The target is a phage tail protein from Hyphomicrobiales.

Target sequence: MDRLIYGANWYCDETKQWQRVDETTLPVLEREMVQYVMGGGYFGLDLPAEIRPLSCEQTVNGEYEDLRVHFGRDPGDWTTLRYFQKLINVFPASSNGDVNPTTPTPARALGRVVFLKGLLTSYTPGAVKGLKASAATRLRWQSIVLYHDIVDGRTIHKFDAQNNILIIDGQNYTAEHNRLLAI

Starting nanobody, numbered sequentially along the chain: QVQLVESGGGLVQPGGSLRLSCAASGFPFDDDYYYVMGWFRQAPGQGLEAVAAIENLYGEPYYADSVKGRFTISRDNSKNTLYLQMNSLRAEDTAVYYCAASYFFDPDFPGDMDYWGQGTLVTVSS

Here is the predicted structure of the unmutated complex.
């Protein structure tokens, strides 16, 4: 199923930011890798370890004090970011496989939402050239304690450091640990 | 099939109160899903307006500026029912009220909700 991004928007807490944002870079998902040599041998195998700390970057087209006030907050005083994408199916087919339907089926955009909770750790003002408005301002969000990626209502990834939750494709990989600790 | 059935509309005097209910069925209410439910209204000759919306996971409920402090959205997960408590009603609140559900919500584009109820009329007049 081929999908294209039809539109995007994001919020910093409750404030819609779509007209301000030039570019958003969602977190790179990486794991630390540890080399393991299998018994008896020459053969090395890279095995994954913990998920690397997440970060998110944005550029905005000006100077906005209601964004800048998020800089300097301590852990616990998190900013919640919501990033929305509208996804459109390039070659829609009916759910029953009808490639030549007699009734029109409207194309539906699919919603993706990514929740991030973290701290604004870098605010880089844009340069000013002569009398022209400042160039893009760069924001970096780190200390990400919540990453929750949802497509069409379904959780793809949820990494929640505060509650020790790891969900992948709807499956909770920490559920047994949480049950044993009564959390 | 997803069904959303509104109830609780009617005639009420200015300053009065009404509580709307929306019974939902066929919609996935699993803990593994994100979804938004909300109330939308359309007065005669006016466009569709998002009144209030609530997510099942994060965030505060959304309210239109015209209803903040007077209306309260809530949800009973055990009954799969969405409510709108409307207090201090005014003549400008007269409209057909619709319940809607979706996996995506932008109050600037209220027509983008995936599933809609049939609507219930609320009339505020002497």
């Amino acid at each position: 199923m081929d999908r294209l991004i039809y539109g995007a928007n994001w919020y910093c807490d409750e404030t819609k930011q779509w007209q301000r944002v030039d570019e958003t870079t969602l977190p790179v998902l990486e794991r630390e890798m540890v080399q393991y040599v299998m018994g008896g041998g020459y053969f090395g195998l890279d095995l994954p370890a913990e998920i690397r700390p997440l970060s998110c970057e944005q550029t905005v087209n000006g100077e906005y004090e209601d964004l800048r006030v998020h800089f300097g907050r301590d852990p616990g005083d998190w900013t919640t970011l919501r990033y929305f994408q509208k996804l459109i199916n390039v070659f829609p087919a009916s759910s029953n496989g009808d490639v030549n339907p007699t009734t029109p089926t409207p194309a539906r955009a699919l919603g993706r939402v990514v929740f991030l909770k973290g701290l604004l750790t870098s605010y880089t003002p844009g340069a000013v050239k002569g009398l022209k408005a400042s160039a893009a301002t760069r924001l970096r969000w780190q200390s990400i304690v919540l990453y929750h990626d949802i497509v069409d209502g379904r959780t793809i990834h949820k990494f929640d450091a505060q509650n020790n939750i790891l969900i992948i494709d709807g499956q909770n990989y920490t559920a047994e640990h949480n049950r044993l600790l009564a959390i | 099939q997803v069904q959303l059935v509104e109830s609780g509309g009617g005639l009420v005097q200015p300053g009065g109160s009404l509580r709307l209910s929306c019974a939902a069925s066929g919609f996935p209410f699993d803990d593994d899903y994100y979804y938004v439910m909300g109330w939308f209204r359309q007065a005669p000759g006016q466009g569709l307006e998002a009144v209030a919306a609530i997510e099942n996971l994060y965030g505060e409920p959304y309210y239109a500026d015209s209803v903040k402090g007077r209306f309260t959205i809530s949800r009973d997960n055990s009954k799969n029912t969405l409510y709108l408590q409307m207090n201090s009603l005014r003549a400008e609140d007269t409209a057909v009220y619709y319940c809607a559900a979706s996996y995506f919500f932008d109050p600037d584009f209220p027509g983008d909700m995936d599933y809609w109820g049939q609507g219930t009329l609320v009339t505020v007049s002497s």

All structures and binding effects described here are inferred by computation, and none has been measured.

## Mutant 1: Y103Q

As for Y103Q, the binder ends up with about the same predicted binding as before. Tyr103 in CDR3 rests against the target's Asp152 and Gly153. Glutamine keeps that contact and adds a hydrogen bond to the Asp152 backbone. Losses elsewhere, including the salt bridge from binder Asp114 to target Arg108, may offset the new bond. The starting sequence remains the working design.

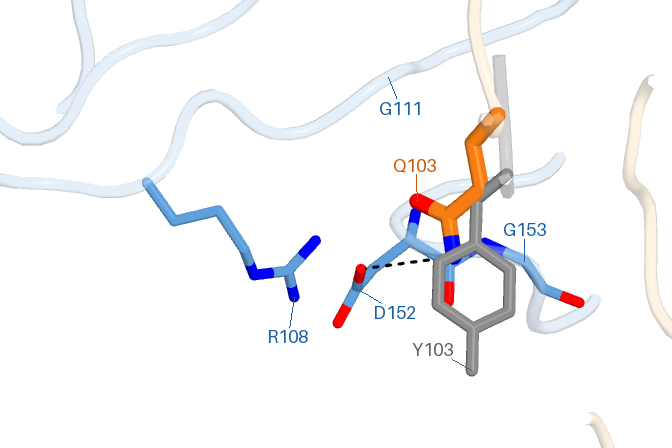
Y103Q, with the old side chain in gray, the new one in orange, and target Arg108, Gly111, Asp152 and Gly153 in blue. Throughout, dashed lines are the polar contacts of just the one model drawn; a bond that most other predictions lack is treated as absent in the text.

## Mutant 2: G111F

As long as G111F is included, the binder is expected to outbind the working design. Neither glycine nor phenylalanine makes a lasting target contact from this CDR3 position, but the rest of the loop changes partners. Binder Asp106 trades its salt bridge with target Lys16 for a hydrogen bond to Tyr11. Binder Pro107 also settles against Tyr11, and binder Asp108 hydrogen-bonds to target Asn9.

The benefit may be indirect, since replacing a flexible glycine narrows the range of shapes a loop can adopt. G111F joins the working design.

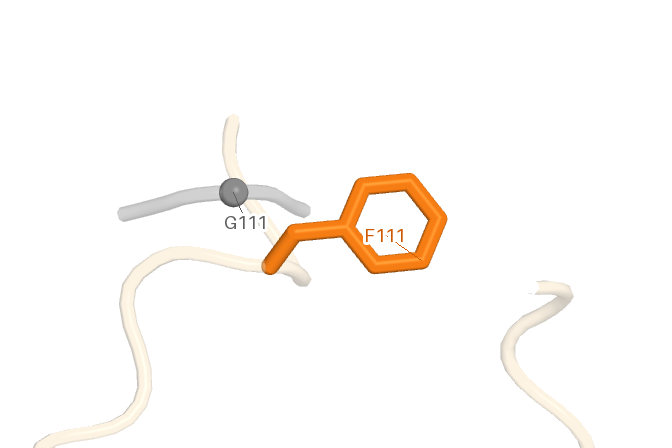
G111F in the binder, with no target residue near enough to be drawn.

## Mutant 3: Y33F

Per the model, binding after Y33F moves neither up nor down relative to the working design. Both rings lie against target Gly153 and Arg154 from this CDR1 position, which suggests that the tyrosine hydroxyl adds little. Tyr33 stays.

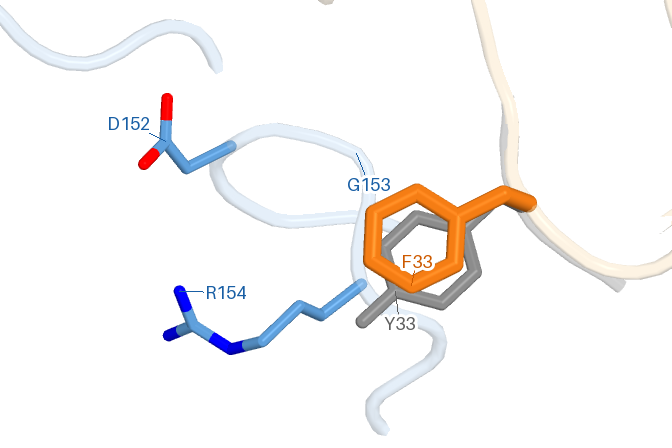
Y33F beside target Asp152, Gly153 and Arg154.

## Mutant 4: Y103T

In terms of predicted binding, Y103T puts the binder on par with the working design. Threonine preserves the contact with target Asp152 and Gly153 and hydrogen-bonds to Asp152. Glutamine is tolerated here too, so this target loop apparently has no need for an aromatic partner at position 103. The mutation is not kept.

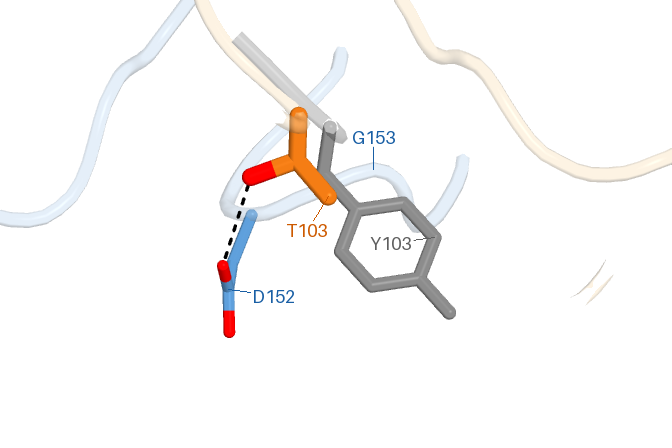
Y103T next to target Asp152 and Gly153.

## Mutant 5: Y34K

Flag on Y34K: a large predicted affinity loss. Tyr34 in CDR1 lays its ring on target Val113, Phe115 and Ile150, while its backbone hydrogen-bonds to that of Gly153. The lysine mutant cannot be placed reliably, so its contacts are unknown. A likely problem is that a charged, flexible side chain is a poor substitute for a ring on a hydrophobic patch. Tyr34 is retained.

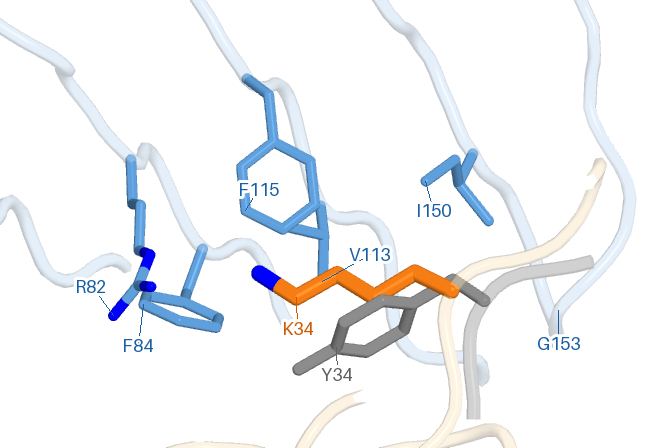
Y34K laid onto the earlier design's pose, with target Arg82, Phe84, Val113, Phe115, Ile150 and Gly153.

## Mutant 6: D32S

As for D32S, the binder is modelled to bind about as well as before. Asp32 in CDR1 has a backbone hydrogen bond with target Thr155, whereas serine only grazes that residue. The bond seems to matter little in this setting, and the working design is unchanged.

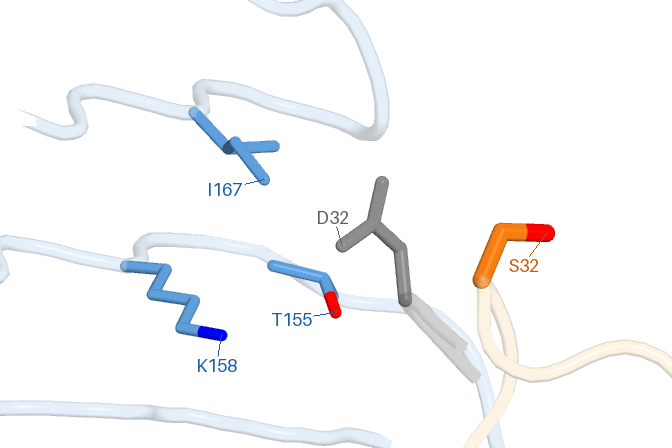
D32S near target Thr155, Lys158 and Ile167.

## Mutant 7: F104I

As long as F104I is present, the binder is predicted to underperform the working design. Phe104 in CDR3 spreads across the target strands at Phe84 to Lys86 and Gly111 to Val113. Isoleucine still reaches Phe84, Lys86 and Gly111 but loses Gln85, Arg112 and Val113. Being hydrophobic is apparently not enough here, and a broad ring probably covers the strands better. Phe104 stays.

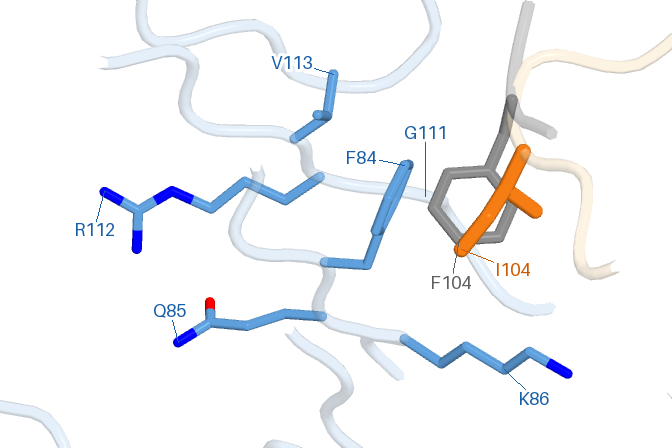
F104I against target Phe84, Gln85, Lys86, Gly111, Arg112 and Val113.

## Mutant 8: Y58W

Per the model, Y58W moves binding downward from the working design. Tyr58 in CDR2 sits against target Phe115 and Leu146 and hydrogen-bonds to His148. Tryptophan is bulkier and lacks the hydroxyl, and either difference could spoil that fit. This is only a guess, because the mutant's placement is too uncertain to read contacts from. The mutation is dropped.

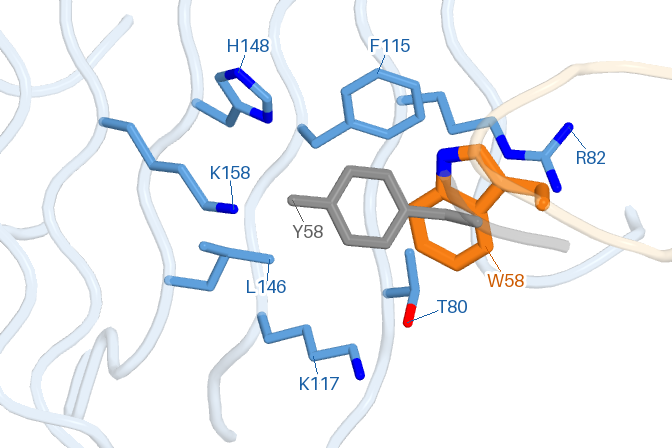
Y58W with nearby target residues, including Arg82, Phe115, Leu146 and His148.

## Mutant 9: D106G

In terms of binding the target, D106G is expected to make the binder inferior to the working design. Asp106 in CDR3 now hydrogen-bonds to target Asn9 and Tyr11, while glycine merely brushes Tyr11. Its binder neighbours suffer too: Pro107 comes away from Tyr11, Asp108 loses its bond to Asn9, and Phe105 replaces Phe104 against target Phe84. The aspartate may therefore both grip the target and organize the loop. It stays in place.

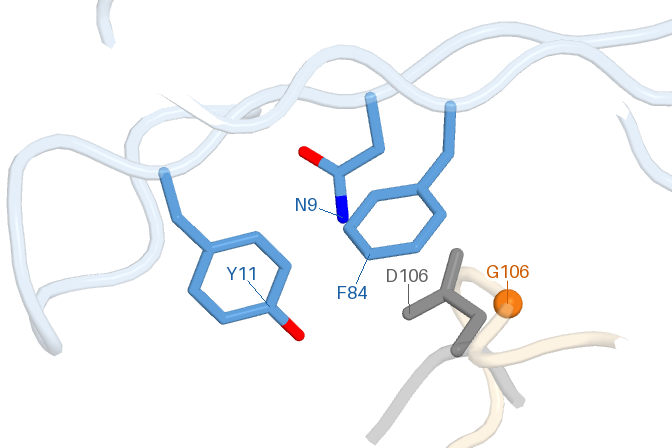
D106G facing target Asn9, Tyr11 and Phe84.

## Mutant 10: E60Y

Flag on E60Y: a predicted affinity gain. Glu60 in CDR2 has only a glancing contact with target Glu14, a like charge. Tyrosine instead lies across target Thr80, Arg82 and Phe115. The salt bridge from binder Glu55 to Arg82 disappears, but the added packing, perhaps helped by less charge repulsion, seems to outweigh it. E60Y is carried forward alongside G111F.

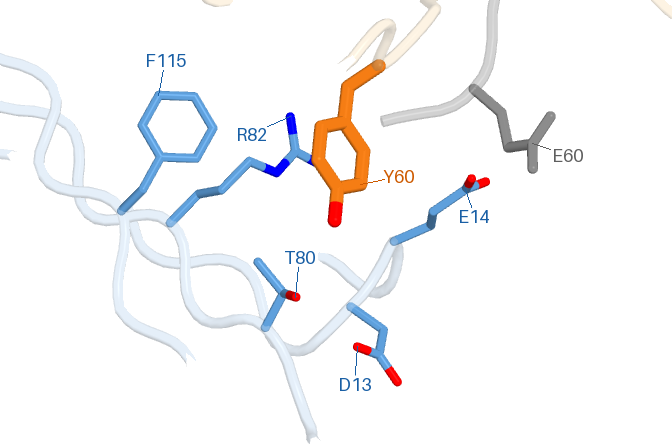
E60Y among target Asp13, Glu14, Thr80, Arg82 and Phe115.

## Mutant 11: Y60Q

As for Y60Q, the binder ends up far worse in predicted binding than the working design. Glutamine gives up the ring's contacts with target Thr80 and Phe115 and only skims Glu14 and Arg82. Binder Glu55 regains its salt bridge with Arg82, which does not rescue the mutant. Since glutamine is also neutral, tyrosine's advantage probably comes from its fit to this surface more than from the removal of a charge. Tyr60 stays.

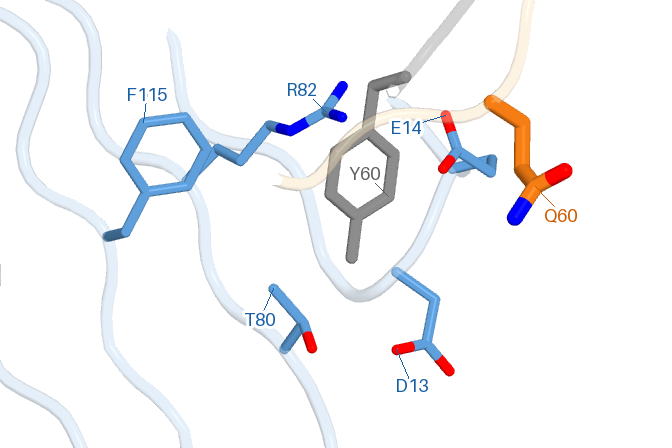
Y60Q with target Asp13, Glu14, Thr80, Arg82 and Phe115.

## Mutant 12: F109L

With F109L included, the binder is predicted to outbind the working design. Phe109 in CDR3 contacts only target Gly7 and Ala8. Leucine keeps those and also reaches Asn9, Trp18 and Phe84. Nearby, binder Asp106 gains packing against target Tyr11, and binder Asp108 against Trp18. The smaller, branched side chain may let the loop seat more closely than a rigid ring does. F109L enters the working design.

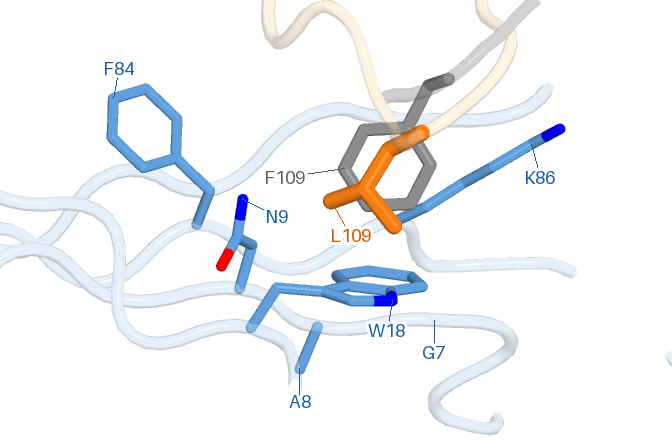
F109L beside target Gly7, Ala8, Asn9, Trp18, Phe84 and Lys86.

## Mutant 13: Y34V

Per the model, binding after Y34V falls below that of the working design. Valine keeps the backbone hydrogen bond with target Gly153 and the contact with Ile150, but no longer packs against Val113, Phe115 or Gly153. Together with the lysine result, this suggests that position 34 needs both reach and a broad nonpolar face. The mutation is discarded.

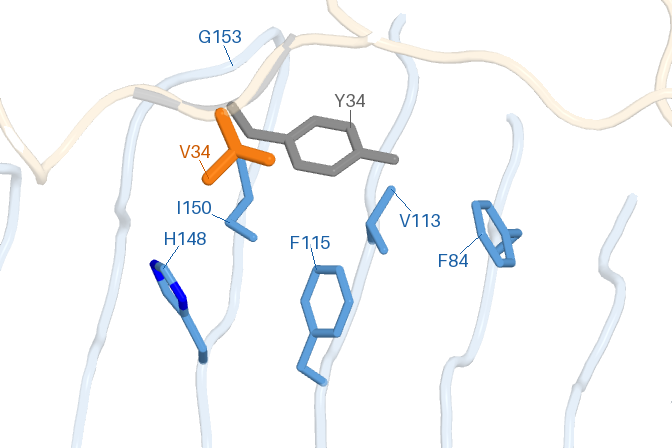
Y34V near target Phe84, Val113, Phe115, His148, Ile150 and Gly153.

## Mutant 14: D30N

In terms of computed binding, D30N leaves the binder level with the working design. Neither aspartate nor asparagine engages the target consistently from this CDR1 position, so removing the charge presumably changes little at the interface. Asp30 stays.

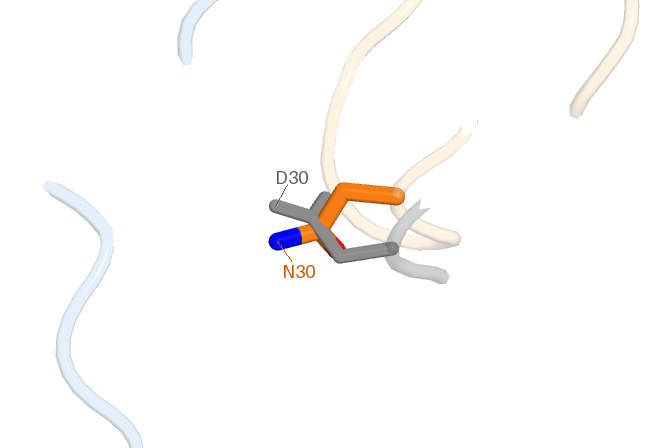
D30N in the binder, with no target residue close enough to show.

## Mutant 15: L57N

Flag on L57N: a large drop in predicted affinity. Leu57 in CDR2 only lightly contacts target His148 and Ile150, and asparagine keeps just a faint contact with His148. That local difference does not explain so large an effect.

Elsewhere, binder Tyr60 loses its packing and hydrogen bond with target Thr80, and binder Tyr34 loses packing with Gly153. New contacts from binder Glu55 and Tyr58 do not compensate. Leucine may help position the surrounding tyrosines, and it is retained.

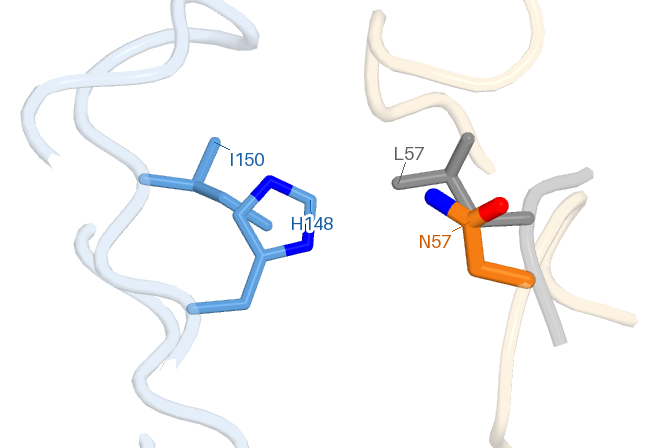
L57N next to target His148 and Ile150.

## The resulting design and what the target wants

The best design carries E60Y/F109L/G111F. It is predicted to bind far better than the starting nanobody, with moderate confidence in the modelled interface.

Final sequence: QVQLVESGGGLVQPGGSLRLSCAASGFPFDDDYYYVMGWFRQAPGQGLEAVAAIENLYGYPYYADSVKGRFTISRDNSKNTLYLQMNSLRAEDTAVYYCAASYFFDPDLPFDMDYWGQGTLVTVSS

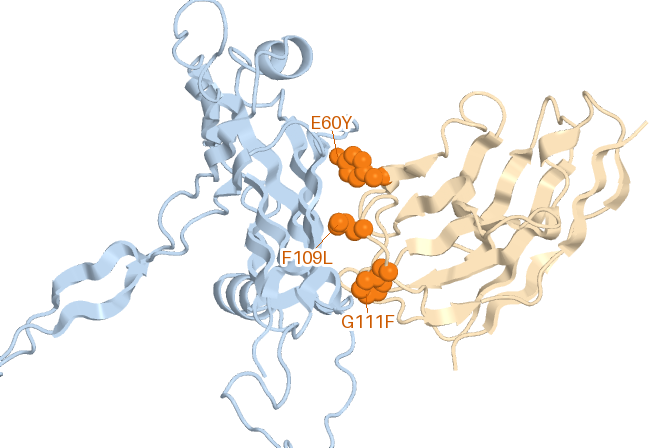
The whole final complex, with the target in pale blue, the binder in pale orange, and the E60Y/F109L/G111F side chains as orange spheres.

The predictions favor aromatic coverage of the target's strands. Binder Tyr34, Tyr58 and Tyr60 gather around target Phe115, with Tyr58 also hydrogen-bonding to His148 and Tyr60 to Thr80. Binder Phe104 covers the adjoining surface around target Phe84 and Val113.

Further along CDR3, they favor aspartate at 106 for hydrogen bonds to target Asn9 and Tyr11, and leucine over phenylalanine at 109, beside target Trp18. Phenylalanine is preferred to glycine at 111, where it may shape the loop and, in the final model, also touches target Ala109 and Leu110. Binder positions 30, 32, 33 and 103 accept the substitutions tried without a predicted gain.

The predictions argue against lysine or valine at 34, isoleucine at 104, glutamate or glutamine at 60, the larger tryptophan at 58, and glycine at 106. They also favor keeping the hydrophobic Leu57 over a polar asparagine, even though it makes little direct contact with the target.